User: The target is a YraN family protein from Candidatus Paracaedibacteraceae bacterium 'Lake Konstanz': MQGESVALAFLNLHGYHILAKRYRTPYGEIDIIARYETMIVCVEVKTRSTLNASLHAIQVRQQERIMNAYLHFIQSFPDYANDAVRFDVIVCAPNSKPLHIKNAFEANHD

The starting binder is a nanobody: QVQLQESGGGLVQPGGSLRLSCAASGTIFSLRVMGWYRQAPGKERELVASIGVKDITAYAESVEGRFTISRDNVKNTLYLQMNSLKPEDTAMYYCRDRLRNSWGQGTQVTVSS

Predicted complex (target, then binder):
């Protein structure tokens, strides 16, 4: 099973409503955009052989691309522009429950 | 966390200009994903302009060509230059740090003859 498909199923199970998959823009891309209550959650999916906290870090360049794609999304869909946003990582490994890291970009603030 | 303080609002005649500022303080060292919003009486708050990483900007159609968002990460300050103001631009204007989901308290802009 593809890691993205596992992440989608995991999000649906936990009350997230999927808004977009593989959202691509000239400035960046987001694997999954979901809504949880009134919050927009941008998810990067990582597939690994084992679950390890050090394996879910997102490179600064990729964070920048995700954030700029998010801005494109709310410009294209203004009804979501007032919602708060959270940037998450979901790490998938074979035969393991996905690891959901919320607010994954805060560790990389300046 | 970050604290945001808007300033520069006021009363202006149609066709006039204002420059709004949003000063950031706290433990923040840079402003990465920011926006200006406005809320007119009885209306929902709406996104007016946004600025992302590497100065990628976007504007609502109603203000494009008239408003310019910019930032100074040395001063940790976000700006909105508003030109050719119209009565329909009357609103409370808020800055927002999207990464930290923080709002300022707002600054009033009133455009009337």
């Amino acid at each position: 099973m593809q890691g993205e498909s596992v992440a989608l199923a995991f999000l649906n199970l936990h009350g997230y409503h999927i808004l977009a998959k593989r959202y691509r823009t000239p400035y960046g891309e987001i694997d999954i955009i979901a809504r949880y209550e009134t919050m927009i959650v941008c998810v990067e999916v990582k597939t690994r052989s084992t679950l390890n906290a050090s394996l879910h870090a997102i490179q600064v360049r990729q964070q920048e691309r995700i954030m700029n794609a998010y801005l494109h999304f709310i410009q294209s869909f203004p009804d979501y522009a007032n919602d708060a946003v959270r940037f998450d990582v979901i790490v998938c490994a074979p035969n393991s429950k996905p690891l959901h890291i919320k607010n994954a970009f805060e560790a990389n603030h300046d | 966390q970050v604290q945001l303080q808007e300033s520069g609002g006021g009363l202006v005649q149609p066709g006039g200009s204002l420059r709004l500022s949003c000063a950031a303080s706290g433990t923040i060292f840079s402003l990465r994903v920011m926006g200006w919003y406005r809320q007119a009486p009885g209306k929902e708050r709406e996104l007016v302009a946004s600025i992302g990483v590497k100065d990628i900007t976007a504007y609502a159609e109603s203000v494009e060509g008239r408003f310019t968002i910019s930032r100074d990460n040395v001063k940790n300050t976000l700006y909105l230059q508003m030109n050719s103001l119209k009565p329909e631009d009357t609103a409370m204007y808020y800055c927002r740090d999207r990464l930290r989901n923080s709002w300022g308290q707002g600054t009033q802009v009133t455009v009337s003859s």

How does it sit?

Reply: All structures and outcomes here are computed, not measured. Numbering is sequential along each chain, not an antibody scheme.

The binder's CDR1 and CDR2 loops lie against a target helix bearing E64, M67, N68, L71 and Q75. CDR3 reaches the target strand at V85 and F87, while framework residues Y37 and R45 hydrogen-bond to target A81 and N82.

User: What does the binder swap A58V do?

Reply: A58, in CDR2, rests against target Q75. The swap is predicted to be beneficial and becomes the running best. Valine keeps that contact, and its extra methyl groups probably fill space beside the helix.

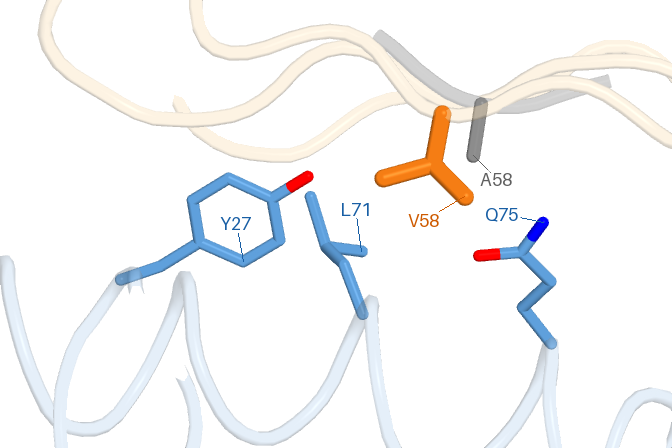
A58V, with the old side chain gray, the new one orange, and target Y27, L71 and Q75 blue. The close-ups each come from a single predicted structure, whose polar contacts are dashed; the text counts only contacts that most of the models share.

User: And S50W?

Reply: S50, in CDR2, sits against target L71. This design ranks far lower. It has no reliable modelled placement, so I can only infer that tryptophan is too bulky here.

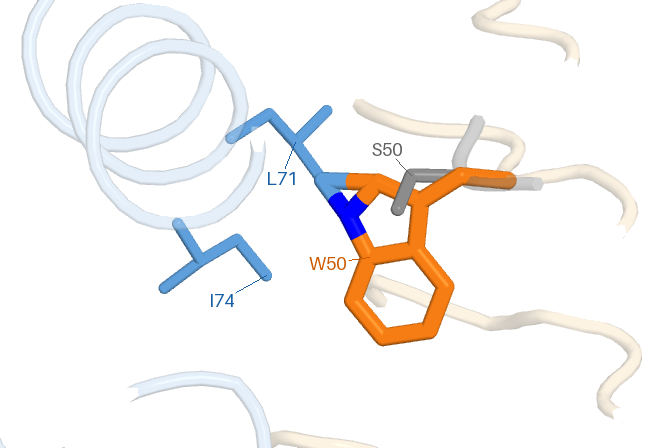
S50W beside target L71 and I74.

User: What about S50T?

Reply: This replaces the same serine against target L71, and it is predicted to bind far worse. Threonine only grazes L71 and I74, although binder R32 gains a hydrogen bond to target Q63. Branching close to the backbone may fit poorly here.

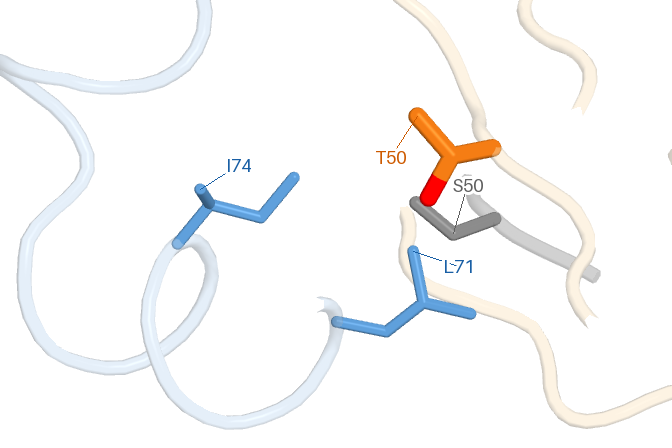
S50T beside target L71 and I74.

User: How does L99Y fare?

Reply: L99, in CDR3, contacts target M67 and F87. The swap is predicted to be strongly deleterious. No dependable pose emerges, but a rigid ring with a polar tip may not fit this hydrophobic patch.

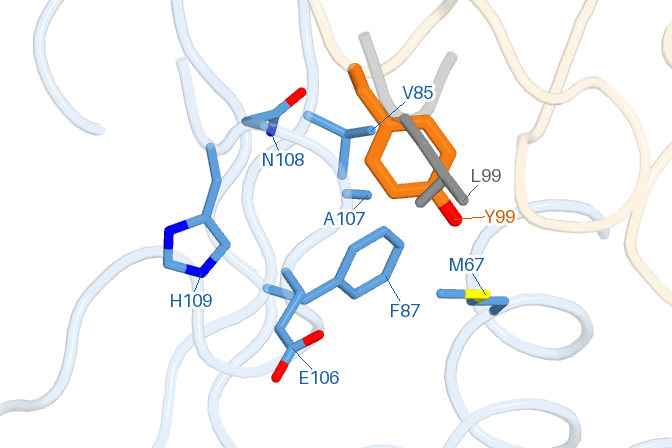
L99Y with target residues including M67, V85 and F87.

User: And V33I?

Reply: V33, in CDR1, lies against target M67 and L71. This design ranks higher and becomes the running best. Isoleucine keeps both contacts and reaches target F87, so its extra carbon probably helps bridge helix and strand. Binder V58 also gains target L71 and R32 bonds to Q63, while L99 loses M67.

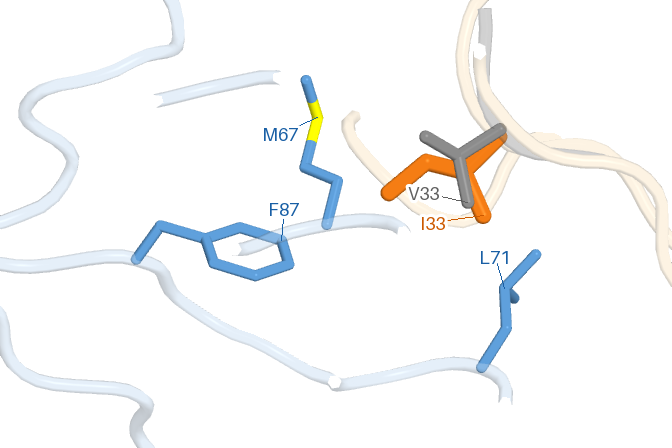
V33I with target M67, L71 and F87.

User: What happens with L99G?

Reply: L99 now leans on target F87. The design is predicted to bind worse. Glycine loses that contact and merely brushes target E106, and binder R32 loses its bond to Q63. Removing the side chain likely leaves hydrophobic surface uncovered.

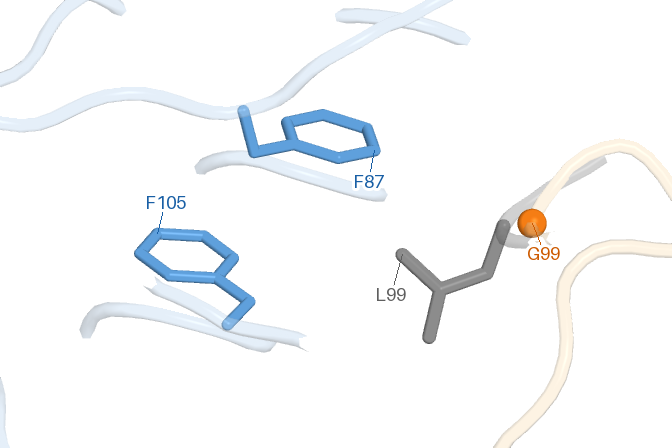
L99G near target F87 and F105.

User: And K54Y?

Reply: K54, in CDR2, forms a salt bridge with target E64. This swap ranks far lower. Tyrosine hydrogen-bonds to E64, but binder R32 loses target Q63 and M67. Losing the charge pair while accommodating a large ring may explain the drop.

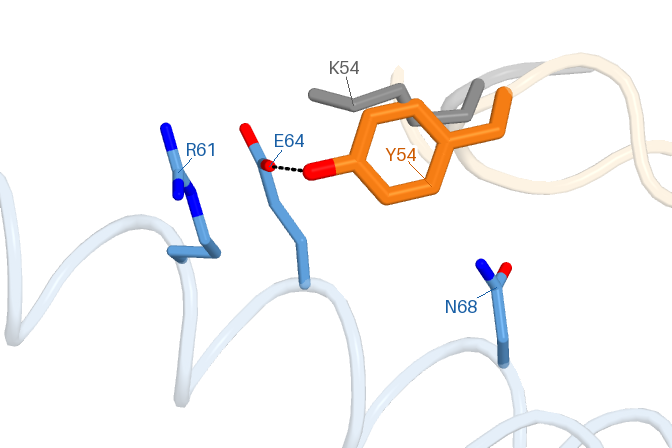
K54Y with target R61, E64 and N68.

User: What about F29T, G52D and L99M together?

Reply: F29, in CDR1, grazes target H109; G52, in CDR2, skims N68 and L71; and L99 contacts F87. The combination is predicted to be deleterious. The new residues pack against H109, L71 and F87 respectively, but binder I33 loses target L71, L47 loses I74, and V53 loses its bond to N68. A charged aspartate against leucine may be costly, though this round isolates no single swap.

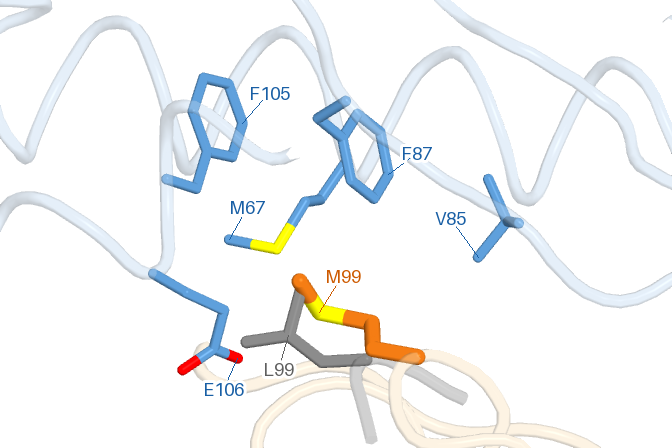
L99M with target residues including M67, V85 and F87.

User: And I33Y, G52P and N101R?

Reply: I33 contacts target M67, L71 and F87, G52 skims N68 and L71, and N101, in CDR3, rests on A84. The design is predicted to bind far worse. Its placement is too uncertain to read contacts from. Crowding or a distorted loop is plausible, but the blame cannot be assigned.

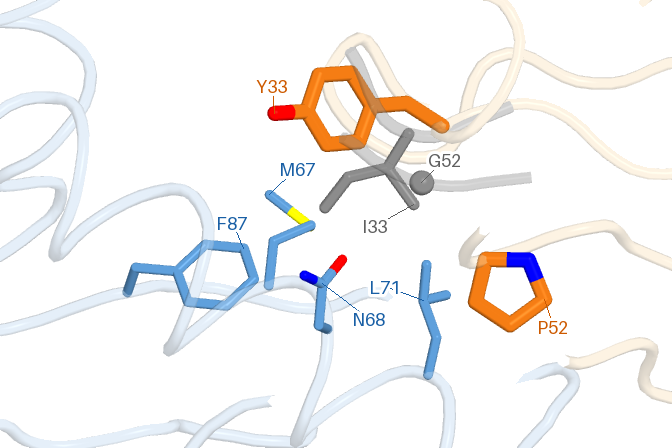
I33Y and G52P with target M67, N68, L71 and F87.

User: What does R98P do?

Reply: R98, in CDR3, lies against target Y70 and hydrogen-bonds to it and to the backbone of A81 and D83. The swap is predicted to be beneficial and joins the running best. Proline nestles against target V85, with a hydrogen bond between their backbones, while binder R96 takes over the bond to D83. Its ring may hold the loop in a shape suited to pairing with the strand.

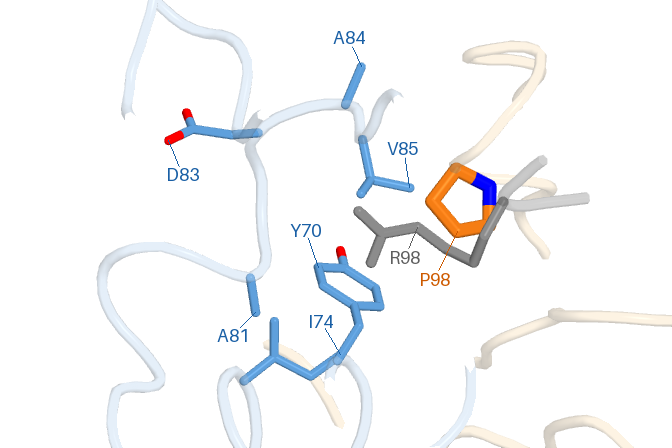
R98P with target residues including Y70, A81, D83 and V85.

User: And S50N?

Reply: S50 now only brushes target L71 and I74. The swap is predicted to be neutral and is not kept. Asparagine contacts L71, while gains and losses elsewhere may cancel. It branches farther out than threonine and is smaller than tryptophan, which could explain the tolerance, though the surrounding binder has also changed.

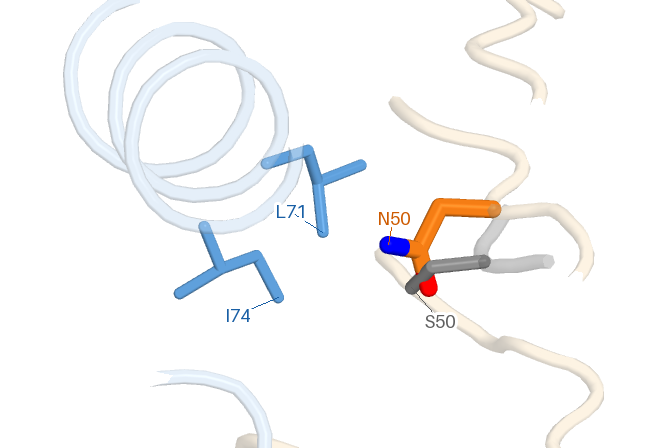
S50N beside target L71 and I74.

User: How about I28M, T57S and Y59N?

Reply: I28, in CDR1, grazes target D110. In CDR2, T57 grazes target Y27 and Y59 makes a backbone hydrogen bond to Q75. The design ranks about level, so the running best stands. M28 has no lasting contact, S57 still skims Y27, and N59 only brushes Q75. These side chains probably contribute little.

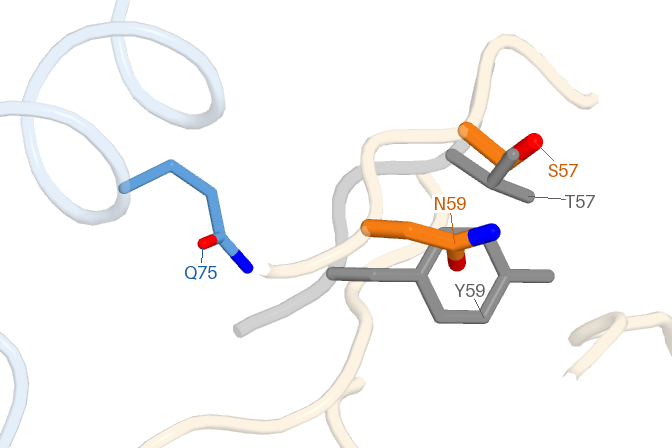
Y59N and T57S with target Q75.

User: And F29K, G52T and L99I?

Reply: F29 now has no stable contact, G52 skims target N68 and L71, and L99 contacts V85 and F87. The design is predicted to bind better, and all three swaps enter the running best. K29 has no stable contact either, T52 settles against target M67 and L71, and I99 meets F87 and E106. Binder V53 loses its helix contacts. Added packing at 52 is a plausible reason, but no swap can be credited alone.

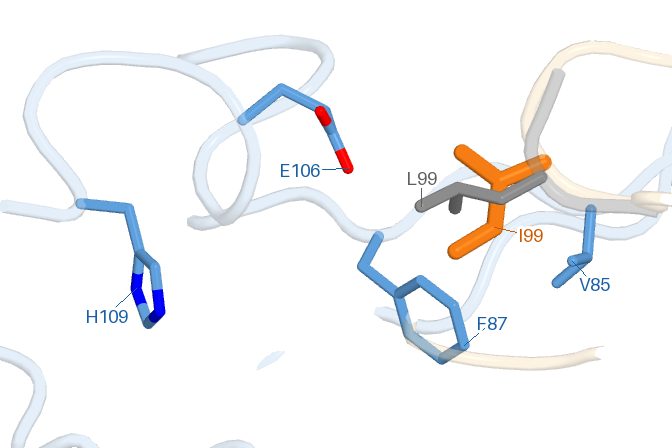
L99I with target V85, F87, E106 and H109.

User: What about K54S?

Reply: K54 now rests against target E64 without the salt bridge. The swap is predicted to be neutral, and lysine stays. Serine and binder T52 both hydrogen-bond to target N68, perhaps offsetting the lost contact. In this setting, the positive charge appears dispensable.

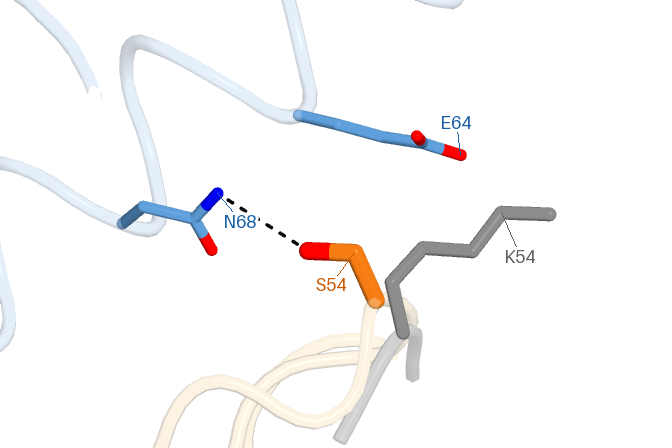
K54S with target E64 and N68.

User: And T52N, V58I and R96N?

Reply: T52 contacts target M67 and L71, and V58 contacts L71, H72 and Q75. R96, in CDR3, hydrogen-bonds to the target backbone at A81, N82 and D83. The combination ranks far lower and yields no trustworthy pose. Asparagine may be too short to replace arginine's bonds, but either swap facing the helix could also be responsible.

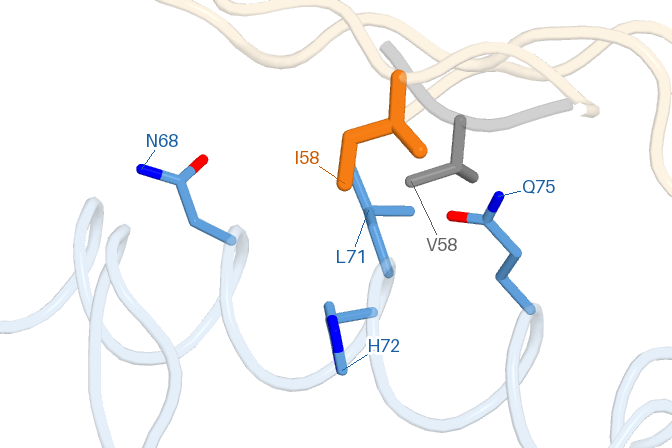
V58I with target N68, L71, H72 and Q75.

User: How does R32L fare?

Reply: R32, in CDR1, hydrogen-bonds to target Q63 and lies against M67. The design is predicted to bind about as well and is not carried forward. Leucine contacts target M67, F105 and H109, apparently trading the polar bond for comparable packing.

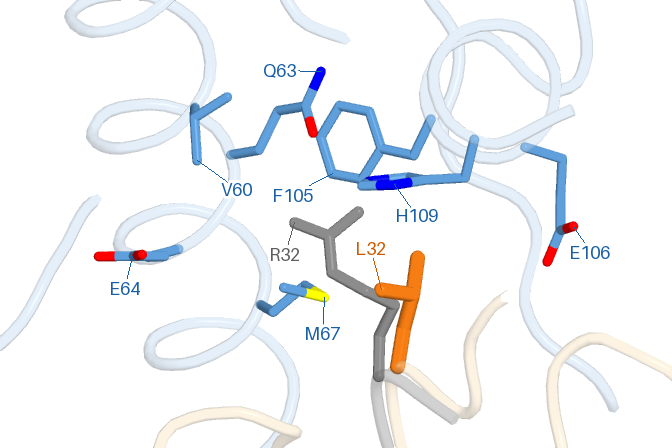
R32L with target residues including Q63, M67, F105 and H109.

User: And R32P?

Reply: This replaces the same arginine at target Q63 and M67. It ranks about the same, so arginine stays. Proline keeps only M67, and binder I99 and R100 lose their packing and salt bridge with target E106. The contacts do not explain why those losses cost so little.

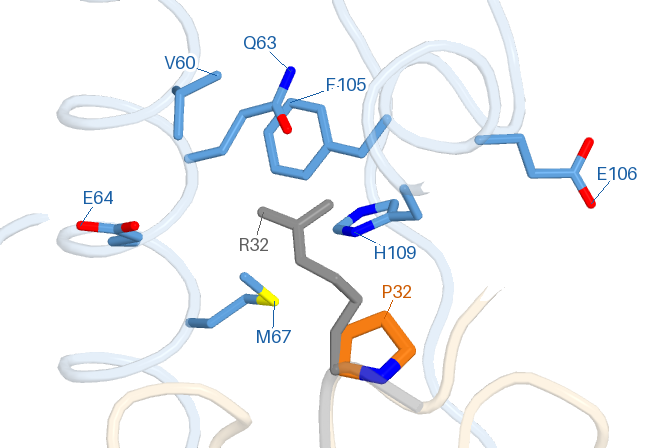
R32P with target residues including Q63, M67 and E106.

User: Which design is best overall?

Reply: The one carrying F29K, V33I, G52T, A58V, R98P and L99I: QVQLQESGGGLVQPGGSLRLSCAASGTIKSLRIMGWYRQAPGKERELVASITVKDITVYAESVEGRFTISRDNVKNTLYLQMNSLKPEDTAMYYCRDPIRNSWGQGTQVTVSS

It ranks far higher than the start, and its interface is predicted with confidence.

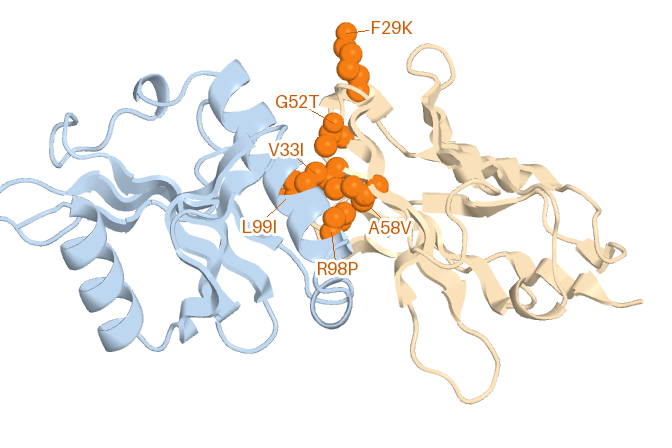
The final complex, with the target pale blue, the binder pale orange, and side chains that differ from the start as orange spheres.

User: What does this target want from a binder?

Reply: The predictions favor modestly sized side chains covering target M67, L71 and F87 and extending toward Q75. On the binder, that means isoleucine at 33, valine at 58, and leucine or isoleucine at 99, with threonine at 52 supported only as part of a group.

They also favor hydrogen bonds to the target backbone, with proline at 98 pairing with V85 and arginine at 96 reaching A81 through D83. Binder position 32 accepts varied side chains that keep contact with M67, position 50 takes serine or asparagine, and 54 takes lysine or serine.

The predictions argue against the large aromatics tried at 50, 54 and 99, threonine at 50, and glycine at 99.